# Fitting a nanobody to a charged surface on a DUF1801 protein

Charged side chains are comfortable in water, so a binder that covers them must replace the interactions they give up. That is the problem at this site on a DUF1801 domain-containing protein from Actinomycetota, where acidic and basic groups lie among tyrosines and an isoleucine on strands and loops.

Target sequence: MDFIERLDEPQRTEIRRVHDLITTVAPDLEVEAGEKIIGYGPYHYRYASGREGDAHLIGLAPRKGSISLYVSCTKDGAYLAESYVDRLPKASIGKSCVRFKRTSDLDLAILRELIAEAARLGPPYVATP

Starting nanobody: QVQLVESGGGLVQAGGSLRLSCAASGSISSFLAVGWYRQAPGKQRELVAAIYSDGDIEYADSVKGRFTLSRDNAKNTVYLQMNSLKPEDTAVYYCNVGFGRDYWGQGTQVTVSS

Backbone model:
Amino acid sequence: MDFIERLDEPQRTEIRRVHDLITTVAPDLEVEAGEKIIGYGPYHYRYASGREGDAHLIGLAPRKGSISLYVSCTKDGAYLAESYVDRLPKASIGKSCVRFKRTSDLDLAILRELIAEAARLGPPYVATP
Amino acid sequence: QVQLVESGGGLVQAGGSLRLSCAASGSISSFLAVGWYRQAPGKQRELVAAIYSDGDIEYADSVKGRFTLSRDNAKNTVYLQMNSLKPEDTAVYYCNVGFGRDYWGQGTQVTVSS
Repeated sequence: MDFIERLDEPQRTEIRRVHDLITTVAPDLEVEAGEKIIGYGPYHYRYASGREGDAHLIGLAPRKGSISLYVSCTKDGAYLAESYVDRLPKASIGKSCVRFKRTSDLDLAILRELIAEAARLGPPYVATP
Repeated sequence: QVQLVESGGGLVQAGGSLRLSCAASGSISSFLAVGWYRQAPGKQRELVAAIYSDGDIEYADSVKGRFTLSRDNAKNTVYLQMNSLKPEDTAVYYCNVGFGRDYWGQGTQVTVSS
């Protein structure tokens, strides 16, 4: 993937590792790479208010000095990622974002579990006919 | 299709200020990243500032402390306040919104004279 190959080390190796984890755990999510973020599982949402837009179930962004993993999924009215705060103690988690400096700071089995659960739950706020 | 309209560019003296605006036709709160890139003649396009869906903001080192990115979700607009402008800030500034698929504006010229 050109997005990943254009990154400087060490981020290229770190981002490739997380990308490979996502595609292994959730192989059915369509992958779209932009300038800043790799998106996984594009979907269209519509709130009850009538606001609508496009999003991705999962996003992966290399940041200066860190990596941000975005998980749009909700569970029981809350962001799924926030339920992982105690199990990913070296990550900074807020709303849909899991931010960490390097993959060696995380238990990757827990990260895998988060990705798998997001894939099973699917995108939030999807309109039904 | 998301459409982006940039405004606020122009000619300004060194030390001056400009405020760029980028209005989007769709909700920008759903994008994973919204921000500004710039390209000077003969150079590669570079990130200036981006705001991510969690509200976090990243700045290029060359603009930290001088530029401030903000967004108004109700107006679907992103602003770049550029203070203490330098001749090396001269470039075409592009609005970008991305969620794995990027949308770009046509760009607005910023020229900083000595």

Every structure here is computed, and every gain, loss or tie is an estimate rather than a measurement. Numbering runs sequentially along each chain, not by an antibody scheme. Each variant is compared with the parent sequence, the best design so far. Changes are always in the binder, and target residues are identified as such.

## Variant 1

What verdict would you give p.Leu32Pro + p.Asp54Phe? Leu32 in CDR1 packs against target Ile37 and Tyr70. Asp54 in CDR2 lies against target Tyr70 and Cys97 and forms a salt bridge with target Arg99.

Result: Strongly unfavourable; predicted binding falls sharply. No reliable bound arrangement emerges. Phenylalanine cannot keep the salt bridge and proline may distort CDR1, so either could be responsible.

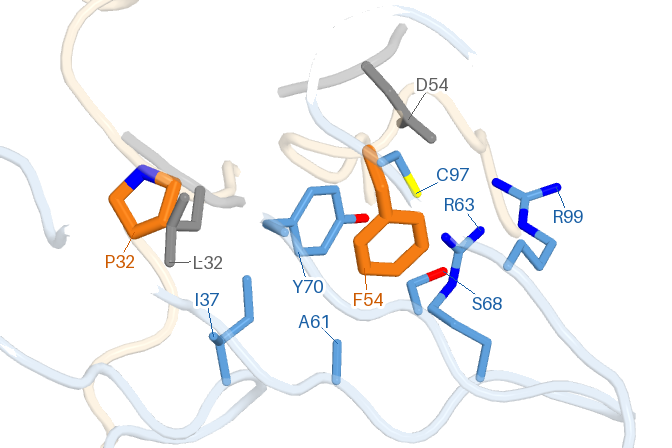
The p.Leu32Pro + p.Asp54Phe changes overlaid on the parent pose near target Ile37, Tyr70 and Arg99, with old side chains gray, new ones orange and target residues blue. Dashes in these pictures mark polar contacts in a single prediction; the description keeps to bonds found in a majority of the models.

## Variant 2

If we swap in p.Ala33Glu + p.Tyr52Gln, does the binder hold on differently? Ala33 in CDR1 touches target Ile37, while Tyr52 in CDR2 rests against target Ile37, Arg63 and Tyr70.

Result: Yes, it is predicted to lose hold. Its placement becomes uncertain. Adding a charge beside the isoleucine while removing an aromatic ring probably suits this nonpolar patch poorly.

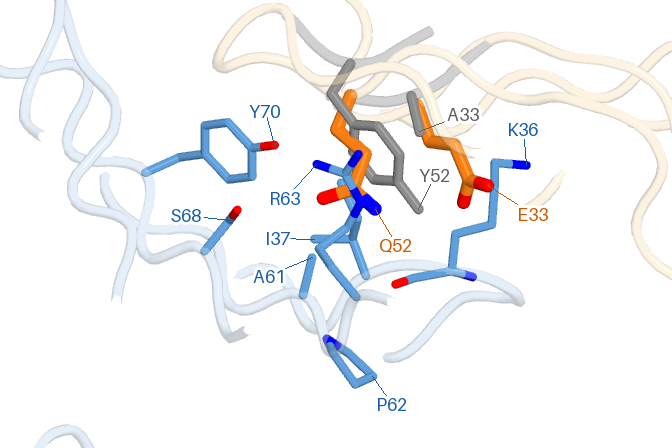
The p.Ala33Glu + p.Tyr52Gln changes overlaid on the parent pose near target Ile37, Arg63 and Tyr70.

## Variant 3

Does p.Ser27Thr + p.Asp102Thr help or harm? Ser27 in CDR1 grazes target Tyr45, Arg51 and Glu52. Asp102 in CDR3 lies against target Gly34 and Glu35, hydrogen bonding to the latter's backbone despite their like charges.

Result: It harms predicted binding greatly, leaving no dependable pose. Removing a repulsion sounds helpful, but the aspartate's hydrogen bond may matter more.

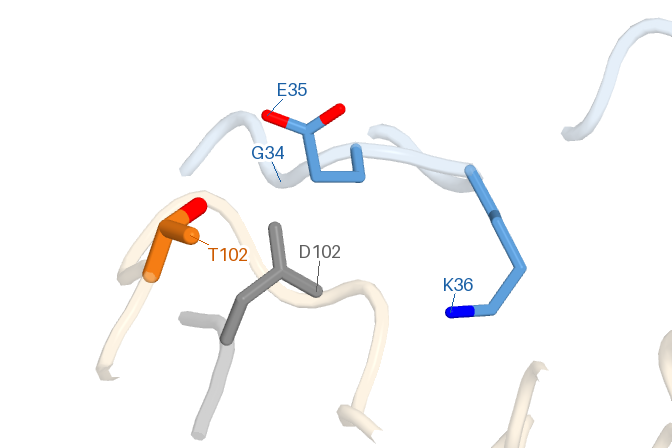
The p.Asp102Thr change overlaid on the parent pose near target Gly34, Glu35 and Lys36.

## Variant 4

Is p.Leu32Pro + p.Asn96Asp an upgrade? Leu32 contacts target Ile37 and Tyr70, and Asn96 in CDR3 brushes target Glu35.

Result: No, a large predicted downgrade. The binder again lacks a convincing placement. Proline's backbone restriction is a shared suspect with variant 1, though the new acid may also repel target Glu35.

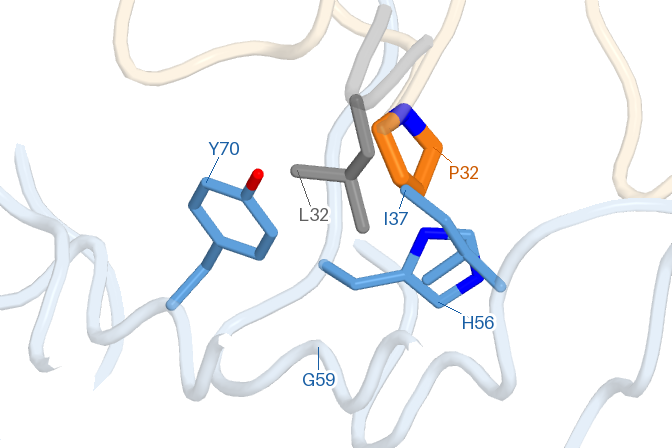
The p.Leu32Pro change overlaid on the parent pose near target Ile37, His56 and Tyr70.

## Variant 5

What does p.Tyr52Trp + p.Glu58Asp do to the interaction? Tyr52 sits against target Ile37, Arg63 and Tyr70, and Glu58 in CDR2 forms a salt bridge with that arginine.

Result: It loosens the modelled interaction markedly, and the pose is unresolved. Both changes preserve chemical class, yet tryptophan may be too bulky and aspartate too short.

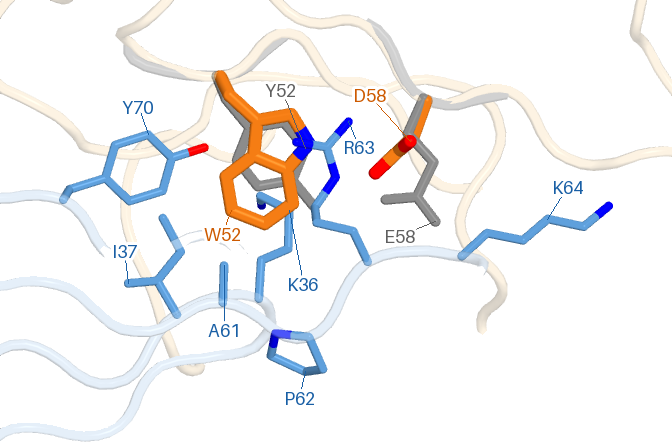
The p.Tyr52Trp + p.Glu58Asp changes overlaid on the parent pose near target Ile37, Arg63 and Tyr70.

## Variant 6

How would you judge p.Ser27Ala + p.Phe99Leu? Ser27 skims the edge of the site. Phe99 in CDR3 packs against target Asp54 and His56, and its backbone hydrogen bonds to the histidine.

Result: Unfavourable; predicted binding goes down. No trustworthy pose remains. Leucine may cover the histidine less well than a flat ring, although the serine change could contribute.

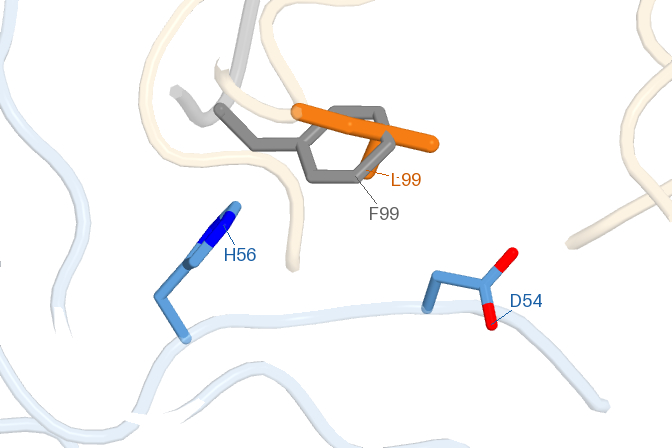
The p.Phe99Leu change with target Asp54 and His56.

## Variant 7

With p.Glu58Ile + p.Phe99Tyr, does the binder's hold change? Glu58 pairs with target Arg63, and Phe99 meets target Asp54 and His56.

Result: Yes, it is predicted to lose much of its hold. Where it sits is unclear. Tyrosine keeps the ring, whereas isoleucine cannot pair with arginine, making the lost charge a plausible but unproven cause.

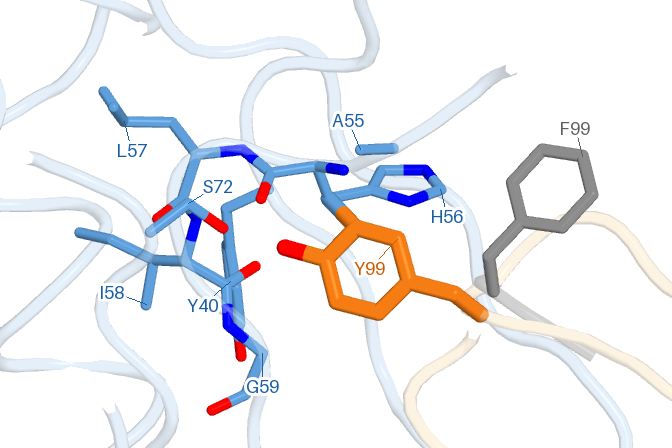
The p.Phe99Tyr change with target Tyr40, Ala55, His56 and Ser72.

## Variant 8

Plainly put, does p.Ser27Glu + p.Gly100Thr help or harm? Ser27 lightly touches target Tyr45, Arg51 and Glu52. Gly100 in CDR3 makes backbone-to-backbone hydrogen bonds with target Ala33 and Gly34.

Result: It harms predicted binding, and the complex has no secure arrangement. Such close backbone pairing may depend on glycine's small size and flexibility.

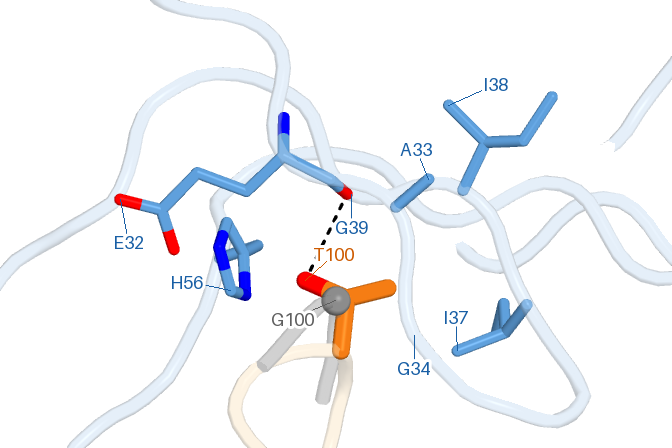
The p.Gly100Thr change with target Glu32, Ala33, Gly34 and His56.

## Variant 9

Is p.Ser53Pro + p.Asp56Glu an upgrade? In CDR2, Ser53 only brushes target Tyr70 and Ser96, while Asp56 forms salt bridges with target Arg63 and Arg99.

Result: Yes, a predicted upgrade, and this becomes the parent sequence. Pro53 packs against target Ile37 and Tyr70, and Glu56 keeps both bridges. The binder shifts: its Ser29 replaces Ser30 against target Tyr45, Ser30 loses its hydrogen bonds, Phe31 reaches target Ser72, and Asp54 gains a bridge to target Arg63. Added nonpolar contact with charge pairing preserved may explain the gain, but neither change is tested alone.

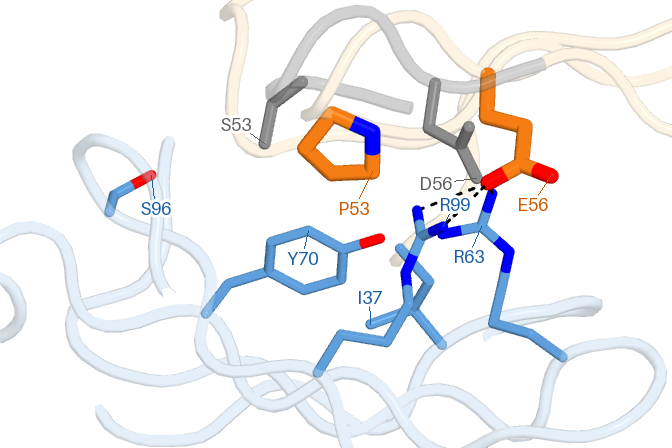
The p.Ser53Pro + p.Asp56Glu changes with target Ile37, Arg63, Tyr70 and Arg99.

## Variant 10

What does p.Ser29Asn + p.Pro53Ile do to the interaction? Ser29 in CDR1 rests on target Tyr45, and Pro53 on target Ile37 and Tyr70.

Result: It loosens the predicted interaction. Asn29 merely grazes target Tyr45 and Arg51, and Ile53 keeps only target Tyr70. Ser30 returns to target Tyr45 and Leu32 to target Ile37, while Phe31 leaves target Ser72. This partial return to the starting contacts suggests that proline's shape may matter beyond its nonpolar character.

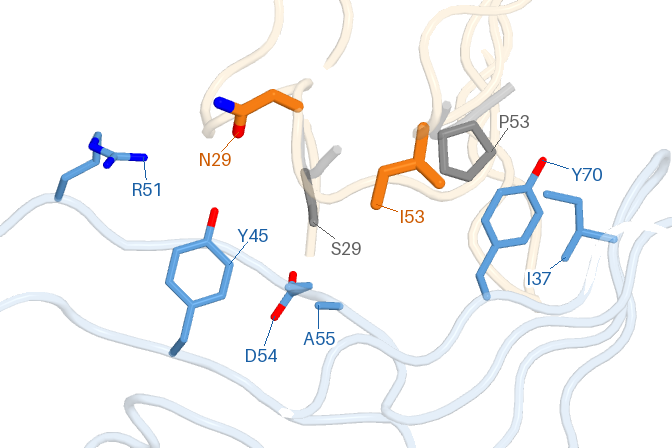
The p.Ser29Asn + p.Pro53Ile changes with target Ile37, Tyr45, Arg51 and Tyr70.

## Variant 11

What is your verdict on p.Ser27Asp + p.Glu56His? Ser27 skims target Tyr45 and residues 51 to 53. Glu56 bridges target Arg63 and Arg99.

Result: Very unfavourable; predicted binding drops steeply. No credible pose is found. Histidine offers the arginines no negative charge, and the new aspartate may be unwelcome near target Glu52.

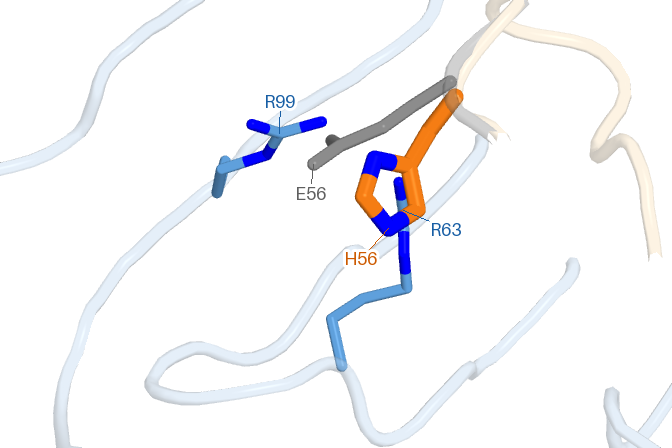
The p.Glu56His change overlaid on the parent pose near target Arg63 and Arg99.

## Variant 12

If we swap in p.Gly26Leu + p.Arg101Phe, does the binder hold on differently? Gly26 in CDR1 has no lasting target contact. Arg101 in CDR3 now only brushes target Ala33 and Glu35.

Result: Yes, its predicted hold is far weaker, with no settled placement. These sparse contacts do not explain the loss. Altered loop shape or a missing positive charge near the target's acids could be involved.

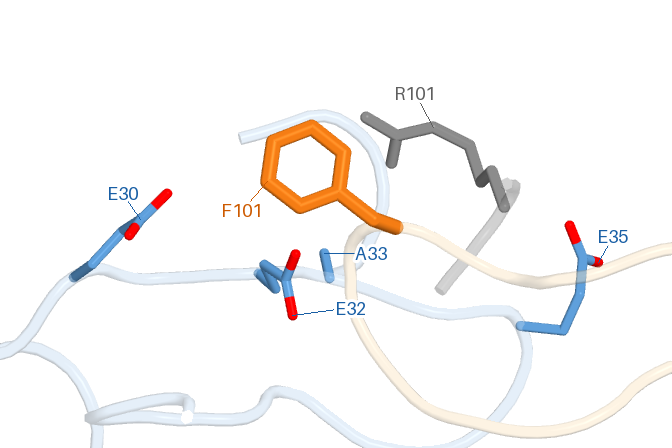
The p.Arg101Phe change overlaid on the parent pose near target Glu30, Glu32, Ala33 and Glu35.

## Variant 13

Does p.Leu32Met + p.Phe99Tyr help or harm? In this parent, Leu32 grazes target Asp54 and His56, and Phe99 packs against that histidine.

Result: It helps predicted binding greatly, and both changes enter the parent sequence. Tyr99 covers target Asp54, Ala55 and His56, while Met32 just brushes target Asp54. Phe31 gains contact with target Tyr45, and Ala33 and Ala50 with target Lys36. Salt bridges from Glu56 to target Arg63 and from Glu58 to target Lys36 disappear.

Broader packing probably outweighs those losses. Tyr99 also appears in variant 7, with another parent and partner change, so its value may depend on context, and the credit here belongs to the pair.

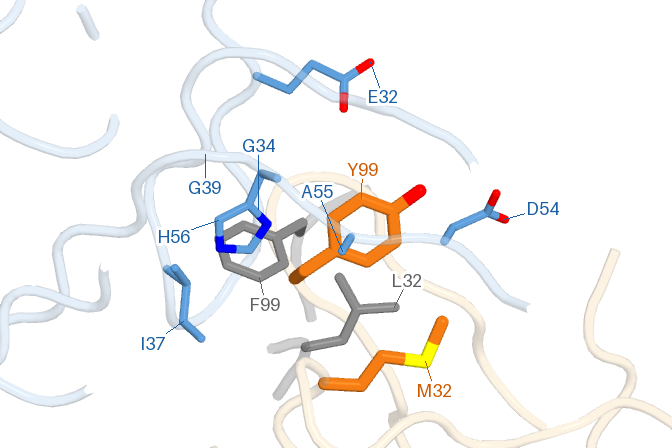
The p.Leu32Met + p.Phe99Tyr changes with target Asp54, Ala55 and His56.

## Variant 14

Is p.Tyr52Arg + p.Gly100Arg an upgrade? Tyr52 now lies against target Lys36, Ala61 and Arg63. Gly100 hydrogen bonds to target Gly34, backbone to backbone.

Result: No, a major predicted downgrade. The binder cannot be placed reliably. Arg52 would put positive charge between two basic residues, and Arg100 may disturb the backbone pairing.

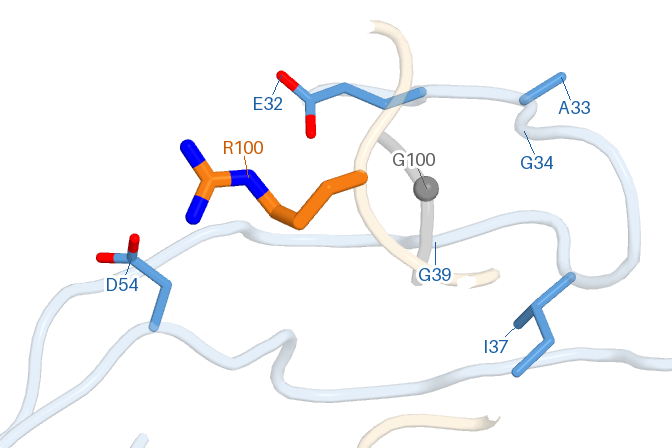
The p.Gly100Arg change overlaid on the parent pose near target Glu32, Ala33, Gly34 and Asp54.

## Variant 15

What does p.Ala33Val + p.Gly98Phe do to the interaction? Ala33 contacts target Lys36, and Gly98 in CDR3 lightly touches target Ile37.

Result: It loosens the predicted interaction substantially. Val33 meets target Lys36 and Ile37, and Phe98 spreads over target Glu32, Ala33, Gly34, Ile37 and His56. Ser27 gains a hydrogen bond to the backbone of target Glu52, and Glu56 regains target Arg63. However, Glu58 trades that arginine for target Lys36, which Ala50 leaves. The extra bulk may displace a better fit despite adding contacts.

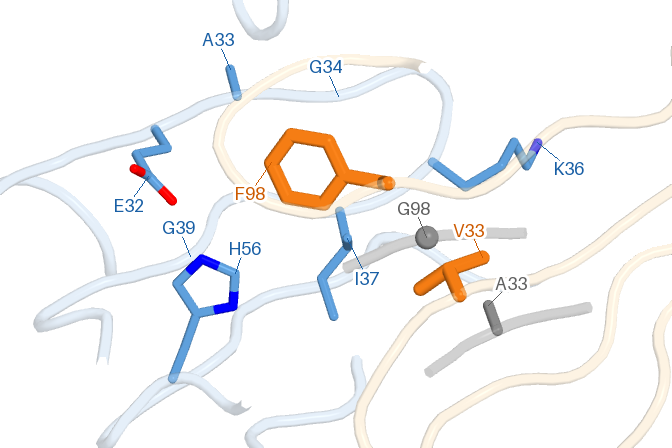
The p.Ala33Val + p.Gly98Phe changes with target Glu32, Lys36, Ile37 and His56.

## Variant 16

What verdict would you give p.Phe31Ile + p.Gly100Leu? Phe31 in CDR1 packs against target Tyr45, Ala55 and Ser72, and Gly100 pairs with the backbone of target Gly34.

Result: Strongly unfavourable; predicted binding falls a long way. Ile31 loses target Ser72. Leu100 contacts target Glu32, Pro42, Asp54 and His56 but gives up the backbone hydrogen bond. Tyr37 gains target Lys36, Arg101 loses its salt bridge to target Glu32, and Asp102 moves close to the like-charged target Glu35. The leucine may disrupt this polar arrangement, though the lost ring could also matter.

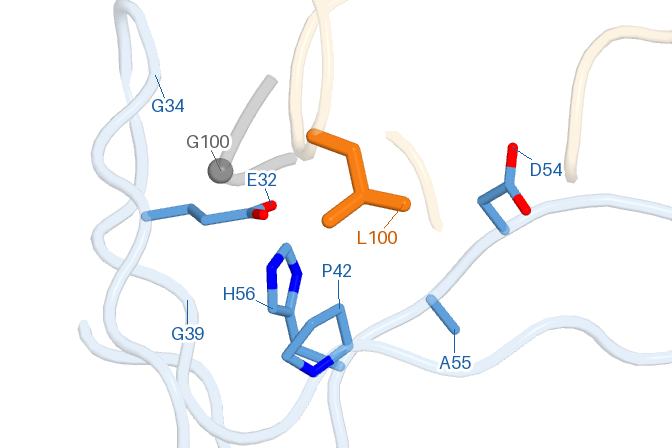
The p.Gly100Leu change with target Glu32, Gly34, Pro42, Asp54 and His56.

## What this target wants

The best design is variant 13, carrying p.Leu32Met + p.Ser53Pro + p.Asp56Glu + p.Phe99Tyr. It is predicted to bind far better than the starting nanobody, with a confidently modelled interface.

Final sequence: QVQLVESGGGLVQAGGSLRLSCAASGSISSFMAVGWYRQAPGKQRELVAAIYPDGEIEYADSVKGRFTLSRDNAKNTVYLQMNSLKPEDTAVYYCNVGYGRDYWGQGTQVTVSS

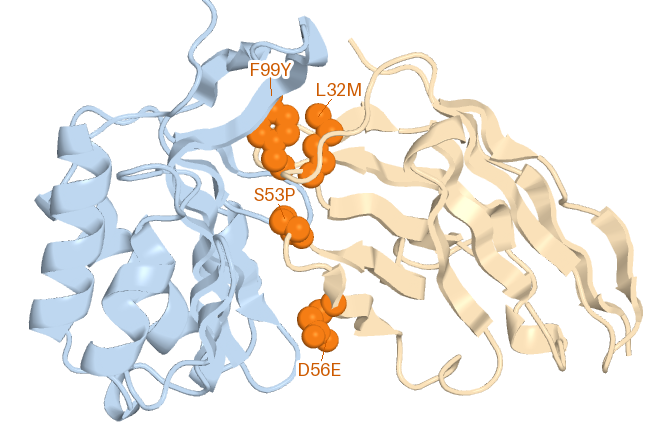
The final complex, with the target pale blue, the binder pale orange and side chains that differ from the start as orange spheres.

The predictions favor acids facing the target's basic patch. Binder Asp54 pairs with target Arg63 and Arg99, Glu58 with target Arg63, and framework Asp61 with target Lys64. Glu56 is retained, although it is not among the final design's main contacts. On the acidic side, binder Arg101 pairs with target Glu32 and framework Arg45 with target Glu35, against which binder Tyr37, Asp102 and Trp104 also pack.

They also favor rings at the packing positions: Phe31 against target Tyr45, Tyr52 against target Lys36 and Arg63, Pro53 against target Ile37 and Tyr70, and Tyr99 against target His56. Small residues appear to suit positions 33, 98 and especially 100, where glycine pairs with the target backbone and every variant replacing it fares worse.

Because changes come in pairs, individual preferences remain inferences. On that footing, the predictions favor avoiding proline at 32, replacements for Tyr52, loss of the CDR2 acids, and extra bulk where CDR3 meets the target backbone.